Side-chain substitutions in a minibinder for an archaeal Smr domain

The target is an archaeal Smr domain-containing protein.

Target sequence: MISDLHGFGLFDAIEEIVEILEICVSSREYILLIIHGYRRGQVLKNYFQSKKFLRDMANEGYQLKELKHPNPGASMFKII

Starting binder: SEEEDEEEIVAAIYYYLAYLGGEIRESNSERKRRLLRELFRAFRKAKTVEEMLNAFLDFIEAIDEVEEEDQ

Backbone model:
Amino acid sequence: MISDLHGFGLFDAIEEIVEILEICVSSREYILLIIHGYRRGQVLKNYFQSKKFLRDMANEGYQLKELKHPNPGASMFKII
Amino acid sequence: SEEEDEEEIVAAIYYYLAYLGGEIRESNSERKRRLLRELFRAFRKAKTVEEMLNAFLDFIEAIDEVEEEDQ
């Protein structure tokens, strides 16, 4: 599943991703590509590429593994 | 497997493009239609899924710039 979060505030982006993760699991789609950008600010990039994001999603019940070499404006995960 | 993961990535790209590409082809924006044609040229030249993914992400950024300029 591909999610374009450009222009979102951090908390809105987190809420959206939790909802998207629920859809991914129910639809049996286990690759998530998050498009967050980096040129107009790096708050989203820094969060989605952090260990905190992985811990936060684990606390929501989602185990994620980061997949290598995304564009700097995107992050990619496998749902375990 | 890595092959299954790559197949899912490619499927996700084409699934996303089914909605966005249809909208762009019916749009009055020649800039967006040109970007879409350039994307599919890049897909024809891509030798790896990584190359396809990078081309797709560059395309999304370019579309975002066009939309921002039009507002």

All structures here are models, and every effect on binding is a prediction drawn from them rather than a measurement.

Q: Round 1 makes the substitution F56L in the binder's third helix, where the phenylalanine rests against the target's I2. What does leucine do there?

A: The modelled interface deteriorates. L56 only grazes I2, and a new contact between binder I9 and target I31 does not compensate. Leucine is still hydrophobic, but probably too small to fill the ring's space. The starting design remains the baseline.

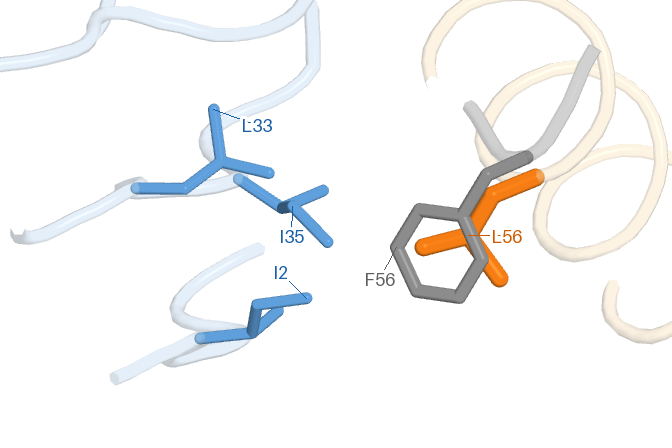
F56L near target I2, L33 and I35, with the old side chain in gray, the new one in orange and target residues in blue. The close-ups each come from a single predicted structure, whose polar contacts are dashed; the text goes by what most predictions agree on, which may be fewer bonds.

Q: Round 2 combines E8A, Y16T, L57V and I60V. In the first helix, E8 lies against target E29, Y30 and I31, hydrogen bonding to the backbone of the last two, and Y16 touches I2. In the third, L57 meets target I35, N71 and A74, and I60 meets I35. How do smaller side chains fare?

A: The calculation strongly disfavors them and cannot place the binder reliably. Alanine cannot make E8's side-chain hydrogen bonds, and the other changes trim packing surface, but no single one can be blamed.

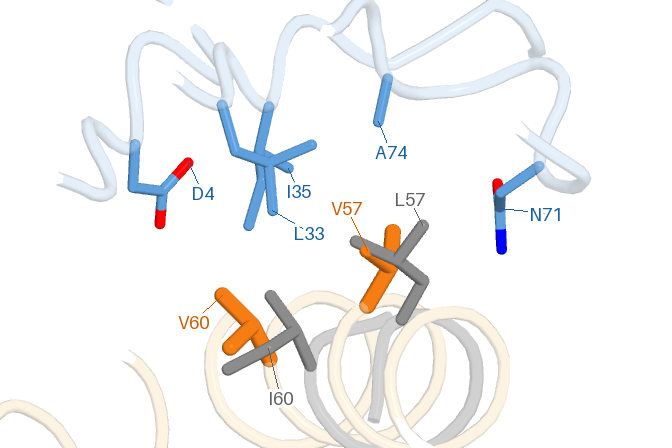
L57V and I60V, with target D4, L33, I35, N71 and A74.

Q: Round 3 tries L53A, F56L, L57M and E61L, all in the third helix. L53 touches target M76, F56 touches I2, L57 meets I35, N71 and A74, and E61 forms a salt bridge with R39. What follows?

A: Predicted affinity is far lower, with no trustworthy binding arrangement. F56L was already unfavorable alone, and the contributions of the others cannot be separated.

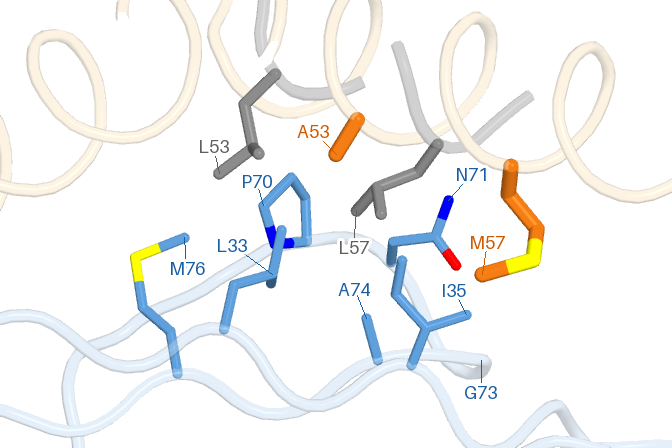
L57M and L53A, with target L33, I35, P70, N71, A74 and M76.

Q: Round 4 makes Y16V, replacing the tyrosine that leans on target I2. How does valine compare?

A: It is predicted to destabilize the complex severely, and the binder's position becomes uncertain. Valine may be too short to reach I2, and its branching near the backbone is often awkward in a helix.

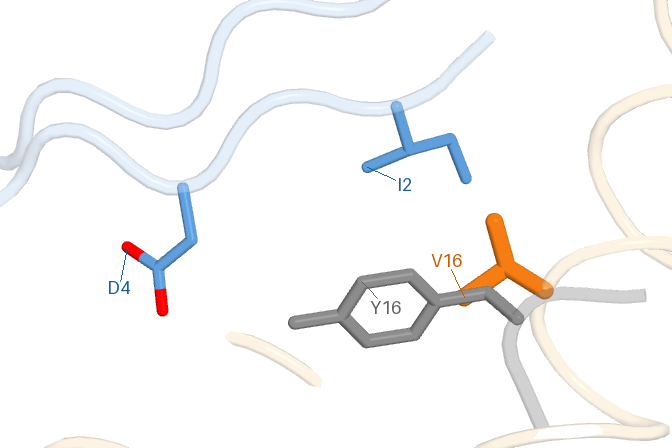
Y16V, with target I2 and D4.

Q: Round 5 tests E8N. The glutamate lies along target E29, Y30 and I31 and hydrogen bonds to the backbone there. What happens with another polar residue?

A: Predicted affinity is lower. N8 keeps contact only with I31, and the hydrogen bonds disappear. Glutamate's length and charge probably let it accept bonds from backbone NH groups that the shorter, neutral asparagine misses.

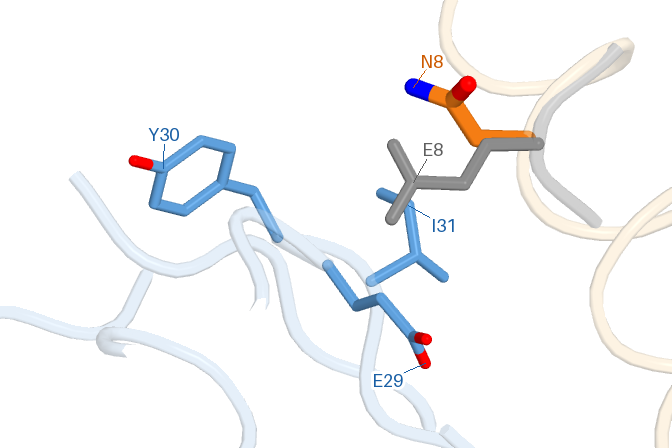
E8N, with target E29, Y30 and I31.

Q: Round 6 makes A12M in the first helix, where the alanine touches target I2. What does a longer side chain do?

A: The modelled interface improves. M12 keeps I2 and also reaches target M1, I31 and L33. Flexible and nonpolar, methionine seems to fill space over this hydrophobic strand surface that alanine left empty. A12M joins the baseline.

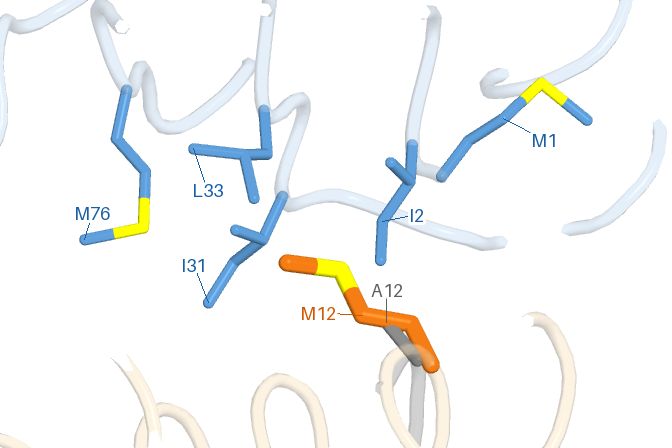
A12M, with target M1, I2, I31, L33 and M76.

Q: Round 7 tries E61Q, neutralizing the glutamate that pairs with target R39. How much does the charge matter?

A: Predicted affinity is essentially unchanged, and the baseline keeps E61. The salt bridge is gone and Q61 only brushes R39, so the pair apparently adds little, as is common when water competes for both charges.

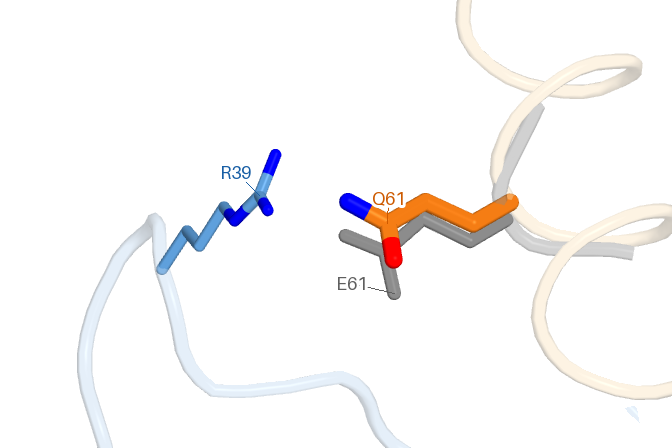
E61Q, with target R39.

Q: Round 8 tests L57Y. In the current baseline, this leucine touches target L33, I35, N71 and A74. What does an aromatic ring do here?

A: The calculation sees little difference, so leucine stays. Y57 retains L33, N71 and A74 but loses I35, while binder D64 loses its packing against target H6. The ring seems to be accommodated without adding anything useful.

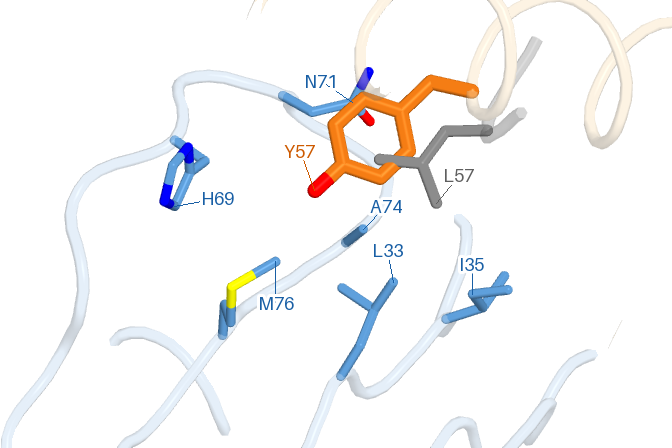
L57Y, with target L33, I35, H69, N71, A74 and M76.

Q: Round 9 makes F56W, enlarging the ring that sits against target I2. What is the effect?

A: The modelled interface deteriorates sharply, leaving no dependable placement for the binder. Tryptophan may crowd either the target or the binder's own helices. Since leucine also did worse, the site appears closely matched to phenylalanine.

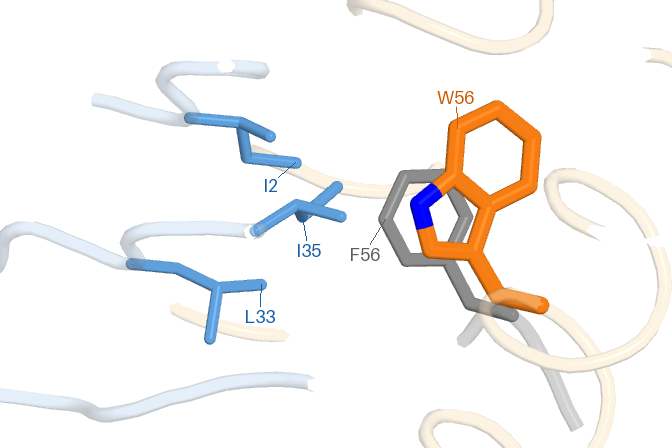
F56W, with target I2, L33 and I35.

Q: Round 10 tries Y16D at the tyrosine beside target I2. How does an acid fare?

A: It is heavily disfavored by the calculation, which settles on no clear complex. Aspartate is short, like valine, and offers isoleucine little nonpolar surface. Its charge might also repel the nearby target D4.

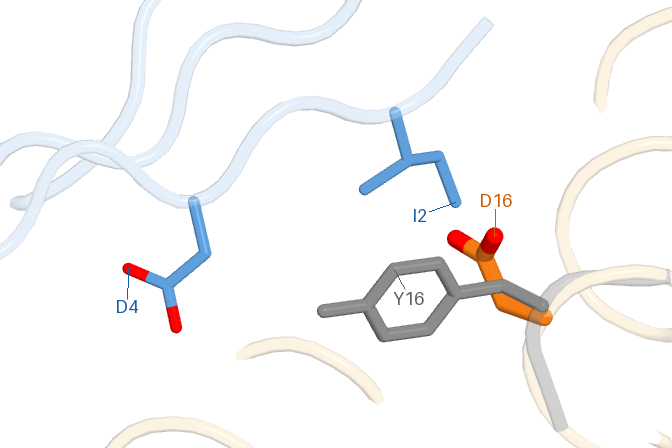
Y16D laid onto the baseline's pose, with target I2 and D4.

Q: Round 11 combines E8W, M12W, I13Y and E65W. E8 holds the target's E29 to I31 stretch, and M12 covers M1, I2, I31 and L33, while I13 only skims I2 and E65 only skims R39. What do these large rings bring?

A: Predicted affinity falls steeply, and the docking is unreliable. Crowding and the loss of E8's hydrogen bonds are both plausible causes, though this combination cannot distinguish them.

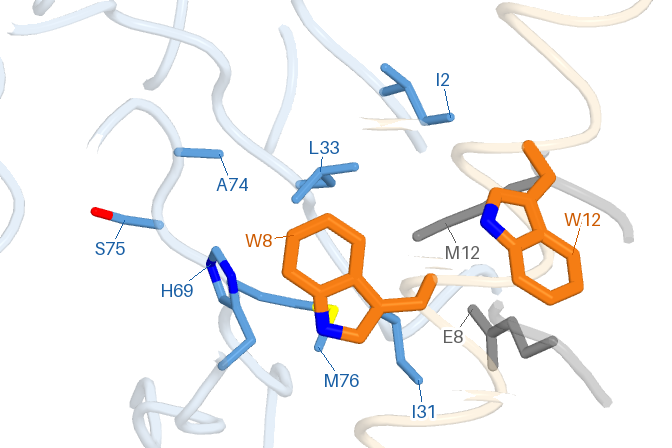
M12W and E8W laid onto the baseline's pose, with target residues including I2, I31, L33 and M76.

Q: Round 12 returns to F56L, now with M12 sharing the phenylalanine's partner, target I2. Does the new context change the answer?

A: The substitution is again predicted to destabilize the complex. L56 hardly reaches I2, binder E8 loses its packing against target Y30, and binder I60 loses target I35. The methionine apparently cannot stand in for the ring.

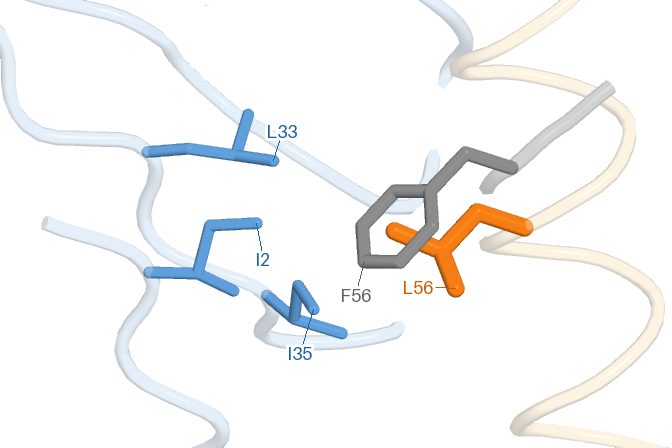
F56L in the M12 background, with target I2, L33 and I35.

Q: Round 13 makes L53H, replacing the leucine against target M76. How is histidine received?

A: The modelled interface deteriorates greatly, and the binding geometry is left unresolved. A rigid, polar ring may fit poorly beside the methionine, although there are no reliable contacts to confirm this.

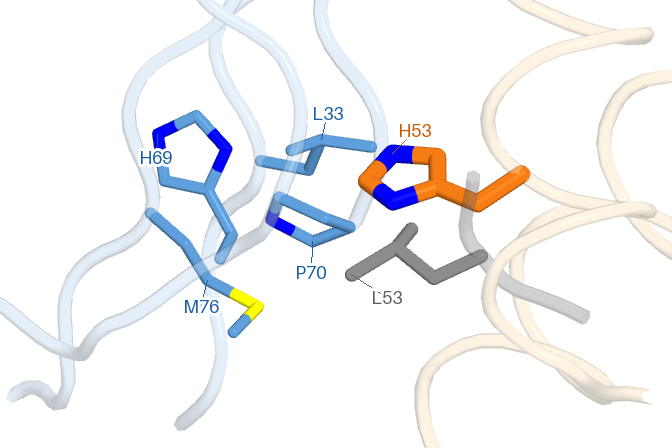
L53H, with target L33, H69, P70 and M76.

Q: Round 14 tests L57K, at the leucine facing target L33, I35, N71 and A74. What does lysine do?

A: Predicted affinity is much lower, and no convincing arrangement emerges. This largely nonpolar spot tolerated tyrosine, so the likely problem is burying a charge with no partner to offset it.

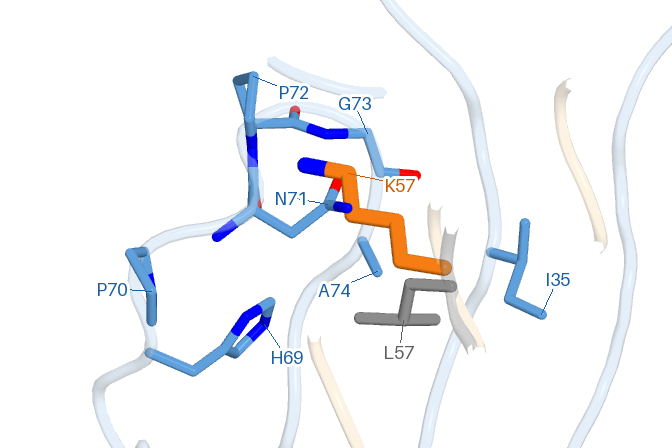
L57K laid onto the baseline's pose, with target residues including I35, H69, N71 and A74.

Q: Round 15 tries Y16R, once more replacing the tyrosine on target I2. How does arginine compare?

A: It is disfavored by the calculation, though less than valine or aspartate were. R16 still lies against I2 and adds a hydrogen bond to its backbone. Length probably preserves the contact, while tyrosine's broad ring covers the isoleucine better. An added hydrogen bond does not guarantee a better design.

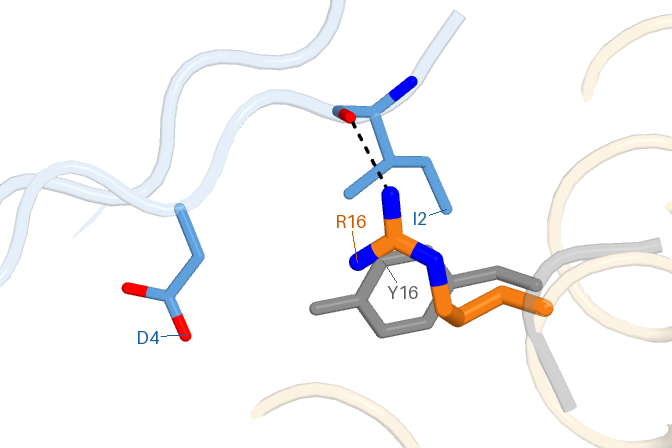
Y16R, with target I2 and D4.

Q: Round 16 makes L57V alone, shortening the side chain that meets target L33, I35, N71 and A74. What is the result?

A: The modelled interface improves greatly. V57 itself touches only N71 and A74, and binder E8 loses its packing against target Y30. However, binder L53 now reaches target L33, and binder N54 gains hydrogen bonds to N71, including a backbone bond. The compact valine probably lets the third helix settle closer to the N71 loop, a benefit that was invisible among the other changes of round 2. L57V is carried forward with A12M.

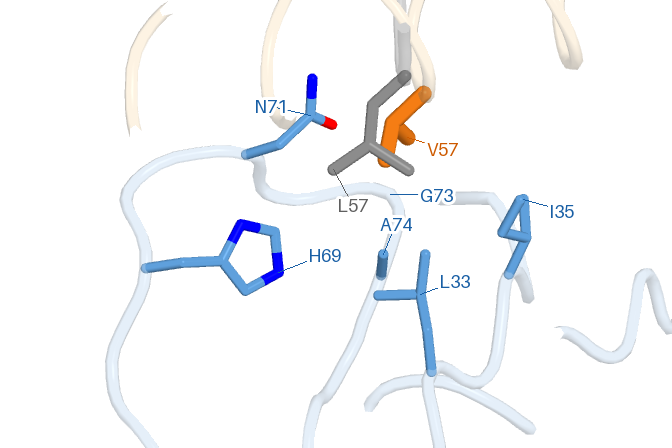
L57V, with target L33, I35, H69, N71, G73 and A74.

Q: Round 17 combines A18G, E50L, L53S and N54S. A18, in the first helix, has no lasting target contact. In the third, E50 touches target P70, L53 touches L33, H69 and M76, and N54 touches P70 and hydrogen bonds to N71. How does this set fare?

A: It is predicted to stabilize the complex, and all four substitutions enter the baseline. L50 rests on P70, S53 hydrogen bonds to H69 while giving up L33 and M76, and S54 keeps the bonds to N71. G18 stays out of contact. Elsewhere, binder E8 regains packing against target E29 and Y30, V57 reaches I35, and I9 loses I31.

Leucine plausibly suits proline's nonpolar ring, and small serines may fit the loop's polar groups where histidine at 53 did not. Still, no one substitution can claim the gain.

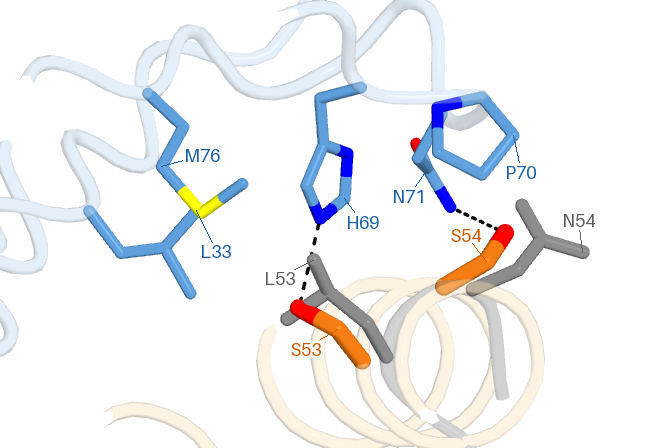
N54S and L53S, with target L33, H69, P70, N71 and M76.

Q: Round 18 tries D5L, Y16H, L50I and D58Y. D5, in the first helix, touches target I31 and forms a salt bridge with K78. Y16 touches I2, L50 touches P70, and D58, in the third helix, hydrogen bonds to N71. What happens?

A: The calculation strongly disfavors the set and gives no credible binding mode. It removes the acids that engaged K78 and N71 and alters the sensitive Y16, any of which could contribute.

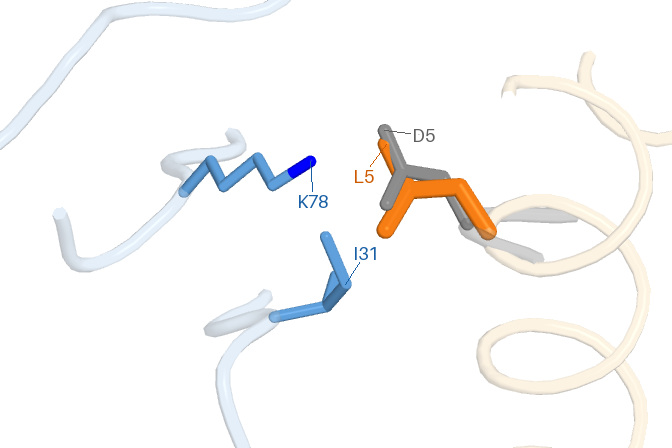
D5L laid onto the baseline's pose, with target I31 and K78.

The best design is therefore that of round 17, carrying A12M, A18G, E50L, L53S, N54S and L57V. Its predicted affinity is far higher than the starting binder's, and its interface is modelled with confidence.

Final binder: SEEEDEEEIVAMIYYYLGYLGGEIRESNSERKRRLLRELFRAFRKAKTVLEMSSAFVDFIEAIDEVEEEDQ

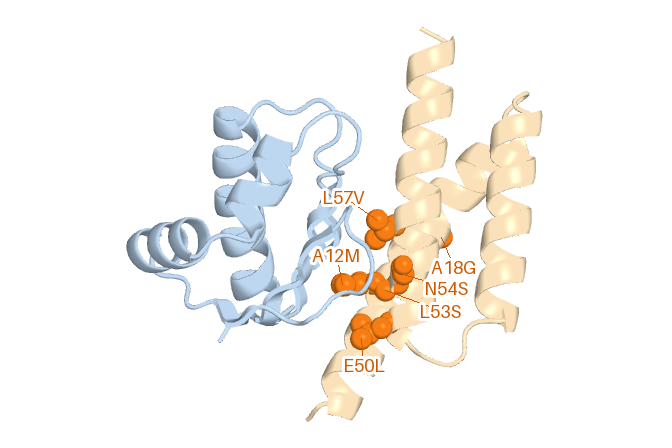
The final complex, with the target in pale blue, the binder in pale orange and side chains that differ from the start as orange spheres.

The predictions favor close-fitting nonpolar cover for the target's strands, especially around I2. That means a long, flexible methionine at binder position 12, tyrosine at 16 and phenylalanine at 56, with I9 against target M76 and I60 against I35. Along the edge, they favor glutamate at 8 to reach the backbone of target Y30 and I31. The best design also keeps the salt bridges from binder D5 to target K78 and from E68 to R40, neither tested alone, whereas E61's bridge to R39 appears dispensable.

At the target's H69 to A74 loop, the predictions favor a compact valine at binder position 57. Serines at 53 and 54 and leucine at 50 are favored as part of a set, with D58 adding a hydrogen bond to target N71. They argue against short side chains or arginine at 16, leucine or tryptophan at 56, asparagine at 8, histidine at 53 and lysine at 57.